Researcher: The target is a four helix bundle protein from Pseudomonadota: MALHTQLPIYRAAEDLLDVVTDVVTNMQRNFKRSIGEKINLECIEIIVLVYRANVAADKSPHLTELVERLQVINLLLRLGFNKRKVHGNSYARD

The starting nanobody, numbered sequentially along its chain, is: QVQLVESGGGVVQPGRSLRLSCAASGSISRFGVLGWYRQAPGKQRELVASIDSRDGSTNYADSVKGRFTISRDNSKNTMYLQMNSLKPEDTAVYYCYAAYRILFFSSSPEELAYWGQGTQVTVSS

Folding the sequences together gives this model.
Amino acid sequence: MALHTQLPIYRAAEDLLDVVTDVVTNMQRNFKRSIGEKINLECIEIIVLVYRANVAADKSPHLTELVERLQVINLLLRLGFNKRKVHGNSYARD
Amino acid sequence: QVQLVESGGGVVQPGRSLRLSCAASGSISRFGVLGWYRQAPGKQRELVASIDSRDGSTNYADSVKGRFTISRDNSKNTMYLQMNSLKPEDTAVYYCYAAYRILFFSSSPEELAYWGQGTQVTVSS
Repeated sequence: MALHTQLPIYRAAEDLLDVVTDVVTNMQRNFKRSIGEKINLECIEIIVLVYRANVAADKSPHLTELVERLQVINLLLRLGFNKRKVHGNSYARD
Repeated sequence: QVQLVESGGGVVQPGRSLRLSCAASGSISRFGVLGWYRQAPGKQRELVASIDSRDGSTNYADSVKGRFTISRDNSKNTMYLQMNSLKPEDTAVYYCYAAYRILFFSSSPEELAYWGQGTQVTVSS
């Protein structure tokens, strides 16, 4: 399999994996089975959609679904980050 | 998890300079945005400076443009704020932060961010 680390889409996937890993590993135990599991499932769906968009002649339906899934995972990441074990995370409201 | 520790604050006279440092307990290269906020007594926390970790582009509050410079040293996992021509209005607690890039939201960088505990800067005669 060829390395795709130079493509913009794979760079975005690496960014996503970095934040997903941090959020899921540091989440309070009682939320890992709910929020954490859903994050992982959405991440898998996103990877599949990236692959499908990459190989498809007509990319539009895959990109449309990809945008929706990315909005969902961003919401879940915010919720999971707020349920992490650490203190000191506060939003600046400026 | 990453811990951020600010240093370099103090009490200085107007017109003087200070250099703040923010040391991270782990790699800062995985974060998309690094920066500094400040909070003066009785005011809301405000952005001072930020730097995009990939292309190095910077953003400054209007009140500090031309006087403050943000920089970083990835090999030391440290970022810096050089503060020149300090004014009494710069008196505040300065917080560094490191935030994940959220590629598909125009959201505030502090939403998924680690913060330091702050360092006091006081500018008075």

Modeller: All structures and binding effects here are computed predictions, not measurements.

Researcher: The first trial changes phenylalanine 105 to leucine and alanine 113 to tyrosine, in the nanobody's CDR3 loop. What happens?

Modeller: Predicted affinity falls sharply. Phe105 rests against target Gln71, and Ala113 grazes target Phe81. The variant cannot be placed reliably, so its contacts are unknown.

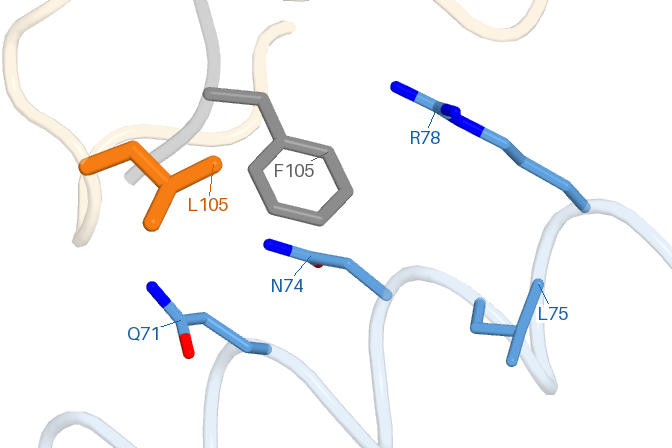
Phenylalanine 105 (gray) to leucine (orange), overlaid on the earlier pose, with target Gln71 and Asn74 in blue. Only one of the repeated predictions is pictured each time, with dashes for its possible hydrogen bonds; the text follows the consensus of the predictions, so the two can differ.

Researcher: What about phenylalanine 105 to tyrosine with alanine 113 to glycine?

Modeller: That is expected to be a weaker binder, with an uncertain pose. A hydroxyl near target Gln71 or a looser backbone could be responsible.

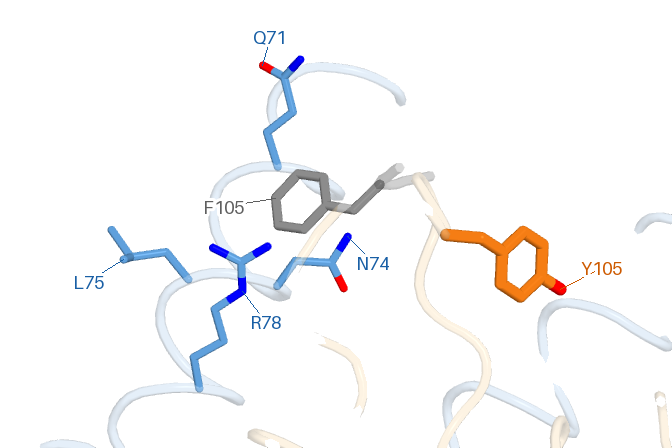
Phenylalanine 105 to tyrosine, overlaid on the earlier pose near target Gln71 and Asn74.

Researcher: And arginine 54 to glutamine in CDR2, with tyrosine 114 to asparagine in CDR3?

Modeller: Predicted affinity falls steeply. Arg54 forms a salt bridge with target Asp15, while Tyr114 hydrogen-bonds to target Asp22 and lies against target Phe81. No dependable pose emerges, but losing the charge and the ring plausibly undermines both sites.

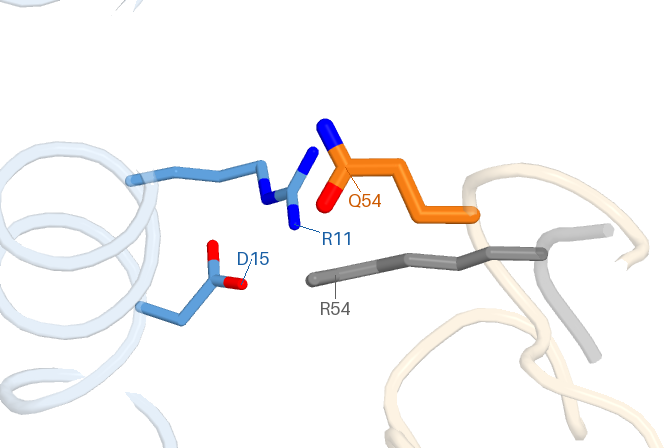
Arginine 54 to glutamine, beside target Arg11 and Asp15.

Researcher: What does phenylalanine 104 to glycine do in CDR3?

Modeller: Predicted affinity rises, making this the working design. The ring's contact with target Leu70 disappears, but the nanobody shifts, bringing its Gln1 against target Arg84 and its Arg30 against target Asp18. Removing bulk may let it settle more favorably.

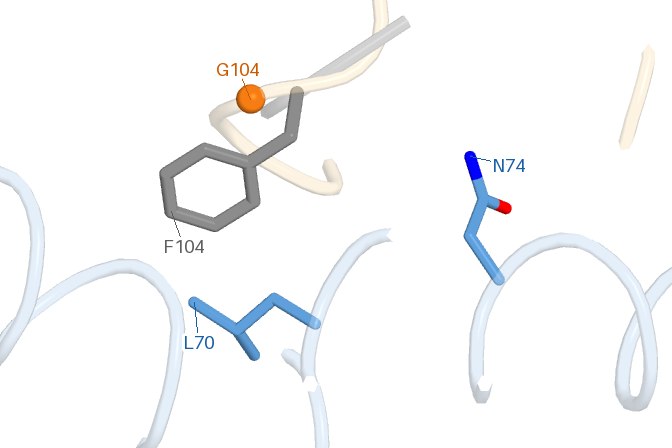
Phenylalanine 104 to glycine, near target Leu70 and Asn74.

Researcher: From there, how do tyrosine 100 to tryptophan and leucine 112 to isoleucine fare, both in CDR3?

Modeller: The variant is expected to be a much weaker binder. Tyr100 lies against target Asp18, Val19 and Asp22, hydrogen-bonding to the last, while Leu112 meets target Leu77, Arg78 and Phe81. Reshaping both may spoil the fit, though the new arrangement is unresolved.

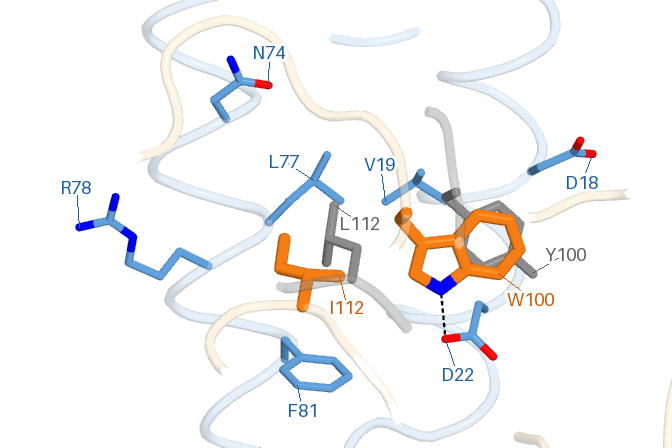
Tyrosine 100 to tryptophan and leucine 112 to isoleucine, with target Asp22, Leu77 and Phe81.

Researcher: What about tyrosine 100 to arginine with leucine 103 to threonine, also in CDR3?

Modeller: Predicted affinity falls a long way. Arginine might seem suited to target Asp18 and Asp22, but it lacks tyrosine's ring, and threonine offers target Ala12 less nonpolar surface than leucine. Without a trustworthy pose, either explanation is tentative.

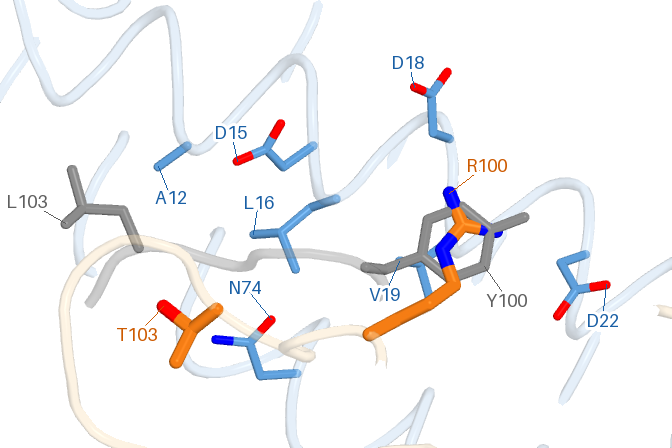
Tyrosine 100 to arginine and leucine 103 to threonine, with target Ala12, Asp18 and Asp22.

Researcher: And phenylalanine 105 to tyrosine with leucine 112 to lysine?

Modeller: A far weaker binder is expected, and its placement is unclear. Phe105 now only brushes target Gln71. Lysine would bring a charge beside target Leu77, Phe81 and the positive Arg78, probably a poor match, although the trial does not isolate it.

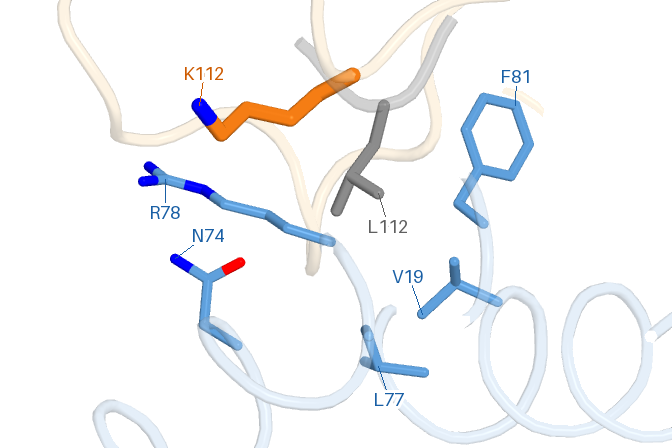
Leucine 112 to lysine, overlaid on the earlier pose near target Leu77, Arg78 and Phe81.

Researcher: How about phenylalanine 105 to glycine with leucine 112 to isoleucine?

Modeller: This is expected to be a stronger binder, and both mutations join the working design. Gly105 has no steady contact. The pose shifts, Ile112 keeps target Leu77 and Phe81 while trading Arg78 for Val19, and the nanobody's Leu103 gains a backbone hydrogen bond to target Asn74. Adjacent glycines may help the loop adjust, but neither mutation can take sole credit.

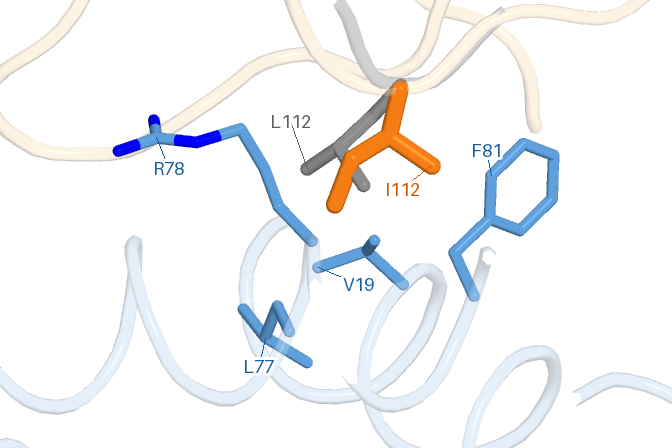
Leucine 112 to isoleucine, with the old binder overlaid on the new pose near target Val19, Leu77 and Phe81.

Researcher: What does tyrosine 100 to tryptophan do alone?

Modeller: Predicted affinity falls markedly. Tryptophan keeps tyrosine's contacts, including the hydrogen bond to target Asp22. Elsewhere, Gln1 loses a hydrogen bond to the backbone of target Lys85, Arg54 stops touching target Arg11, and Ile112 swaps target Val19 for Arg78. The larger ring may disturb the wider interface.

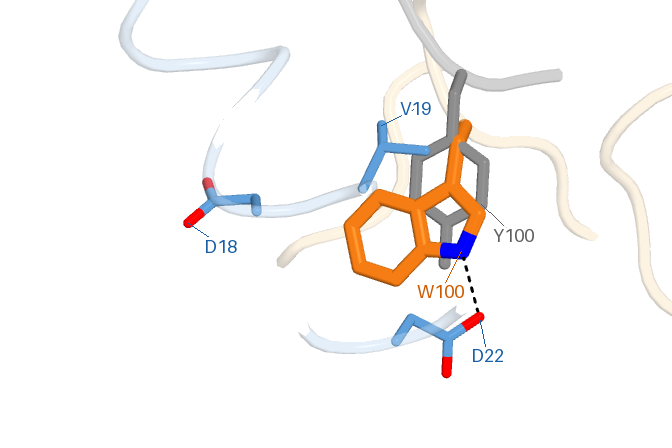
Tyrosine 100 to tryptophan, against target Asp18, Val19 and Asp22.

Researcher: And leucine 103 to isoleucine with isoleucine 112 to aspartate?

Modeller: Predicted affinity falls heavily. Leu103 sits against target Ala12 and Leu70, and Ile112 against target Val19, Leu77 and Phe81. The variant has no convincing pose, but burying aspartate in that nonpolar patch would probably be costly.

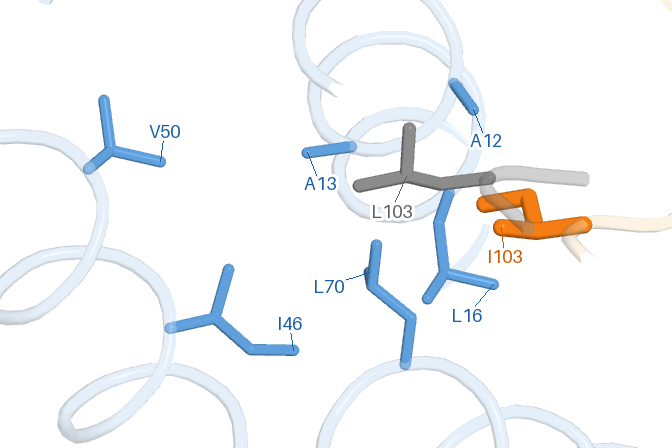
Leucine 103 to isoleucine, among target Ala12, Leu16 and Leu70.

Researcher: Suppose leucine 103 to isoleucine comes with the neighboring isoleucine 102 to tyrosine?

Modeller: That is expected to be a weaker binder. Tyr102 leans on target Asn74, which Ile102 only skims. Ile103 keeps the backbone hydrogen bond but leaves target Ala12 and Leu70 for Leu16. The rearranged packing may fit less well.

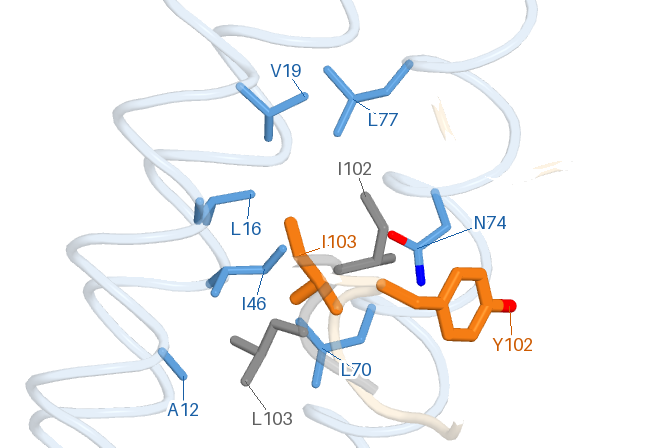
Isoleucine 102 to tyrosine and leucine 103 to isoleucine, with target Leu16, Leu70 and Asn74.

Researcher: What about arginine 54 to tyrosine, with arginine 101 to leucine in CDR3?

Modeller: There is a large fall in predicted affinity. Both arginines contact target Asp15, so removing their charges may leave it without a partner. Where the replacements sit is uncertain.

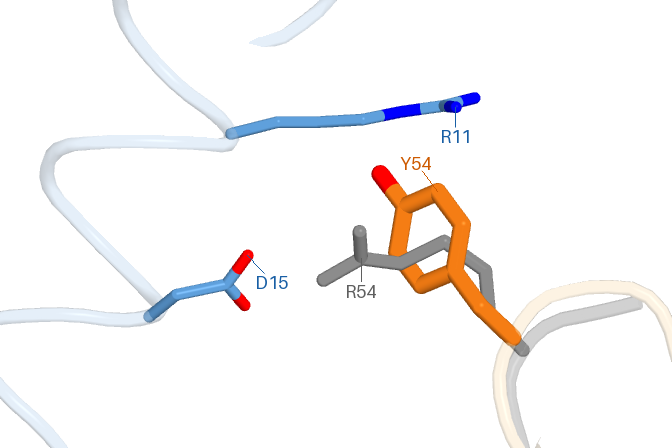
Arginine 54 to tyrosine, overlaid on the earlier pose beside target Arg11 and Asp15.

Researcher: And valine 33 to tyrosine in CDR1, with tyrosine 100 to tryptophan?

Modeller: Predicted affinity rises, and the working design takes both. Trp100 retains the contacts with target Asp18, Val19 and Asp22, and the nanobody's Gln1 gains a backbone hydrogen bond to that Asp22. Since tryptophan alone fares badly in the same background, Tyr33 makes the difference. Neither residue at position 33 steadily touches the target, so direct contacts do not explain it. Tyrosine might support the loop carrying the larger ring.

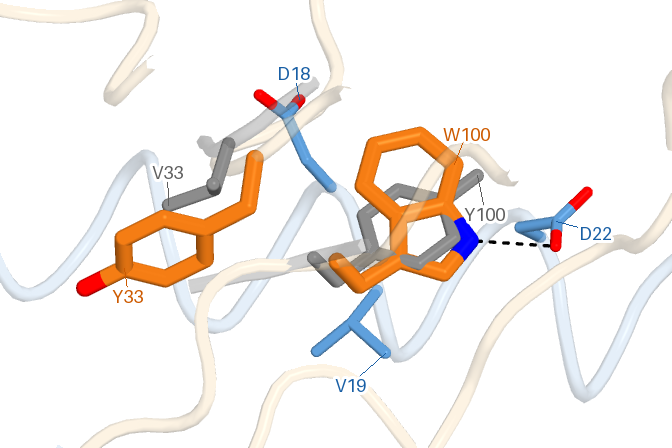
Valine 33 to tyrosine and tyrosine 100 to tryptophan, with target Asp18, Val19 and Asp22.

Researcher: How do arginine 54 to isoleucine and leucine 103 to histidine fare?

Modeller: The result is expected to be a much weaker binder, with no reliable placement. Isoleucine cannot keep the salt bridge to target Asp15, and histidine is more polar than the leucine against target Ala12 and Leu70. Either could hurt.

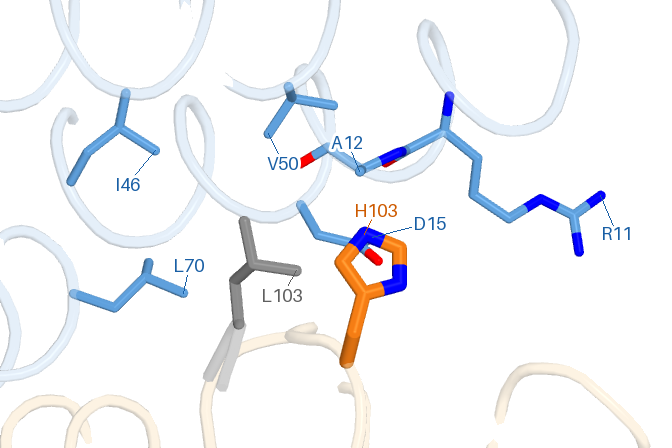
Leucine 103 to histidine, overlaid on the earlier pose near target Ala12 and Leu70.

Researcher: What about glycine 105 to serine?

Modeller: Predicted affinity falls sharply. Gly105 lightly touches target Asn74, whereas serine has no steady contact, and the nanobody's Gln117 newly meets target Tyr91. That hardly explains so large an effect. The loop may need a backbone shape that glycine adopts more easily.

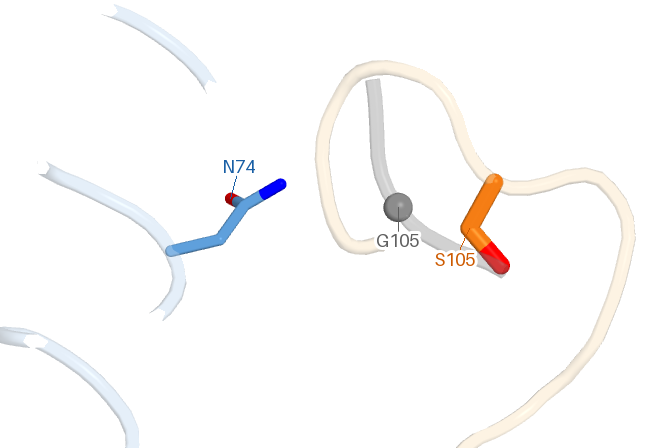
Glycine 105 to serine, near target Asn74.

Researcher: And arginine 101 to leucine with tyrosine 114 to arginine?

Modeller: A far weaker binder is expected. The mutations remove a positive charge beside target Asp15 and the phenol ring spanning target Asp22 and Phe81. Both losses could matter, but the new contacts cannot be assigned.

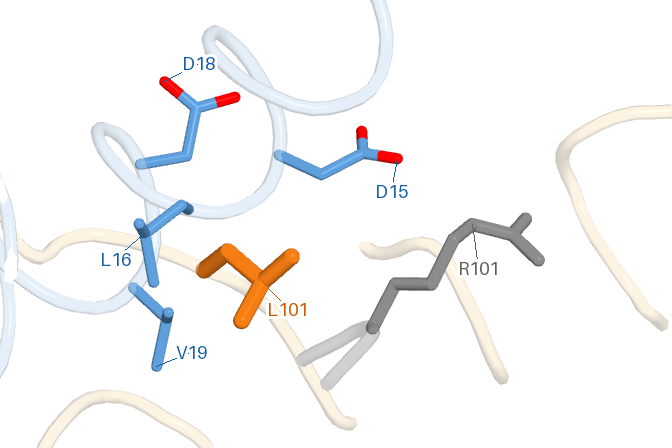
Arginine 101 to leucine, overlaid on the earlier pose near target Asp15 and Asp18.

Researcher: What about isoleucine 102 to glutamine with leucine 103 to serine?

Modeller: Predicted affinity falls greatly. The pose shifts, and Gln102 replaces packing against target Val19 and Asn74 with a hydrogen bond to the latter. Ser103 still touches target Leu70 but loses target Ala12 and the backbone hydrogen bond. The new polar contact apparently cannot repay those losses.

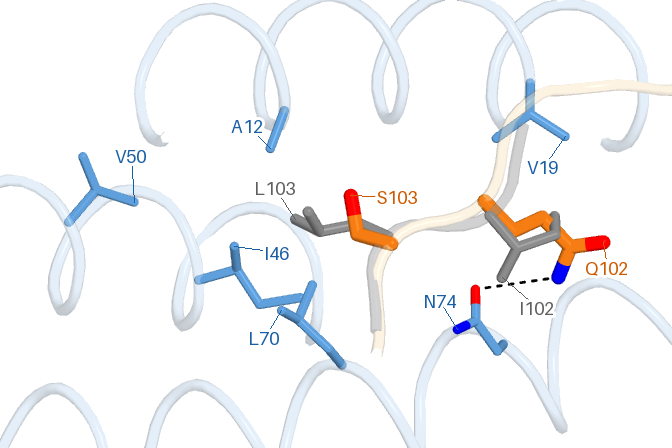
Isoleucine 102 to glutamine and leucine 103 to serine, with target Ala12, Val19, Leu70 and Asn74.

Researcher: Which design is best overall?

Modeller: The one combining valine 33 to tyrosine, tyrosine 100 to tryptophan, phenylalanine 104 to glycine, phenylalanine 105 to glycine and leucine 112 to isoleucine. It is expected to be a much stronger binder than the start, with moderate confidence in its modelled interface: QVQLVESGGGVVQPGRSLRLSCAASGSISRFGYLGWYRQAPGKQRELVASIDSRDGSTNYADSVKGRFTISRDNSKNTMYLQMNSLKPEDTAVYYCYAAWRILGGSSSPEEIAYWGQGTQVTVSS

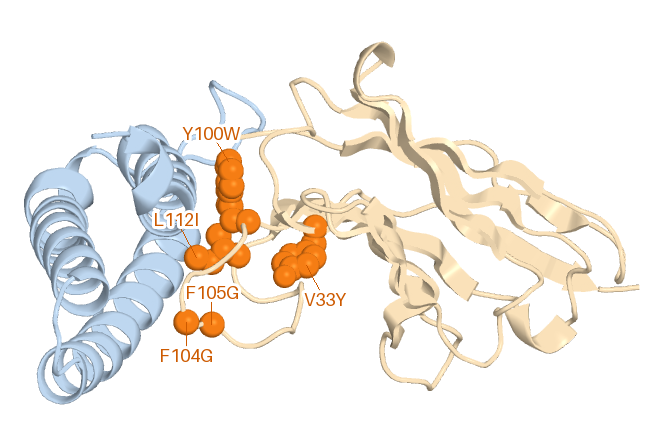
The final complex, with the target pale blue, the binder pale orange and the mutated side chains as orange spheres.

Researcher: What does this target want from a binder?

Modeller: The predictions favor aromatic hydrogen-bond donors at nanobody positions 100 and 114, around target Asp22, and arginines at 54 and 101, beside target Asp15. Tryptophan at 100 is favored only alongside the nanobody's Tyr33. They also favor aliphatic side chains: Ile102 against target Val19 and Asn74, Leu103 against target Ala12 and Leu70, and Ile112 against target Val19, Leu77 and Phe81. Glycines at 104 and 105 seem to let the loop settle.

They disfavor serine at 105, charges at 112, polar replacements at 102 and 103, and removing the rings at 100 and 114 or either arginine. Apart from the serine at 105, those warnings rest on paired mutations, so each position's share remains uncertain.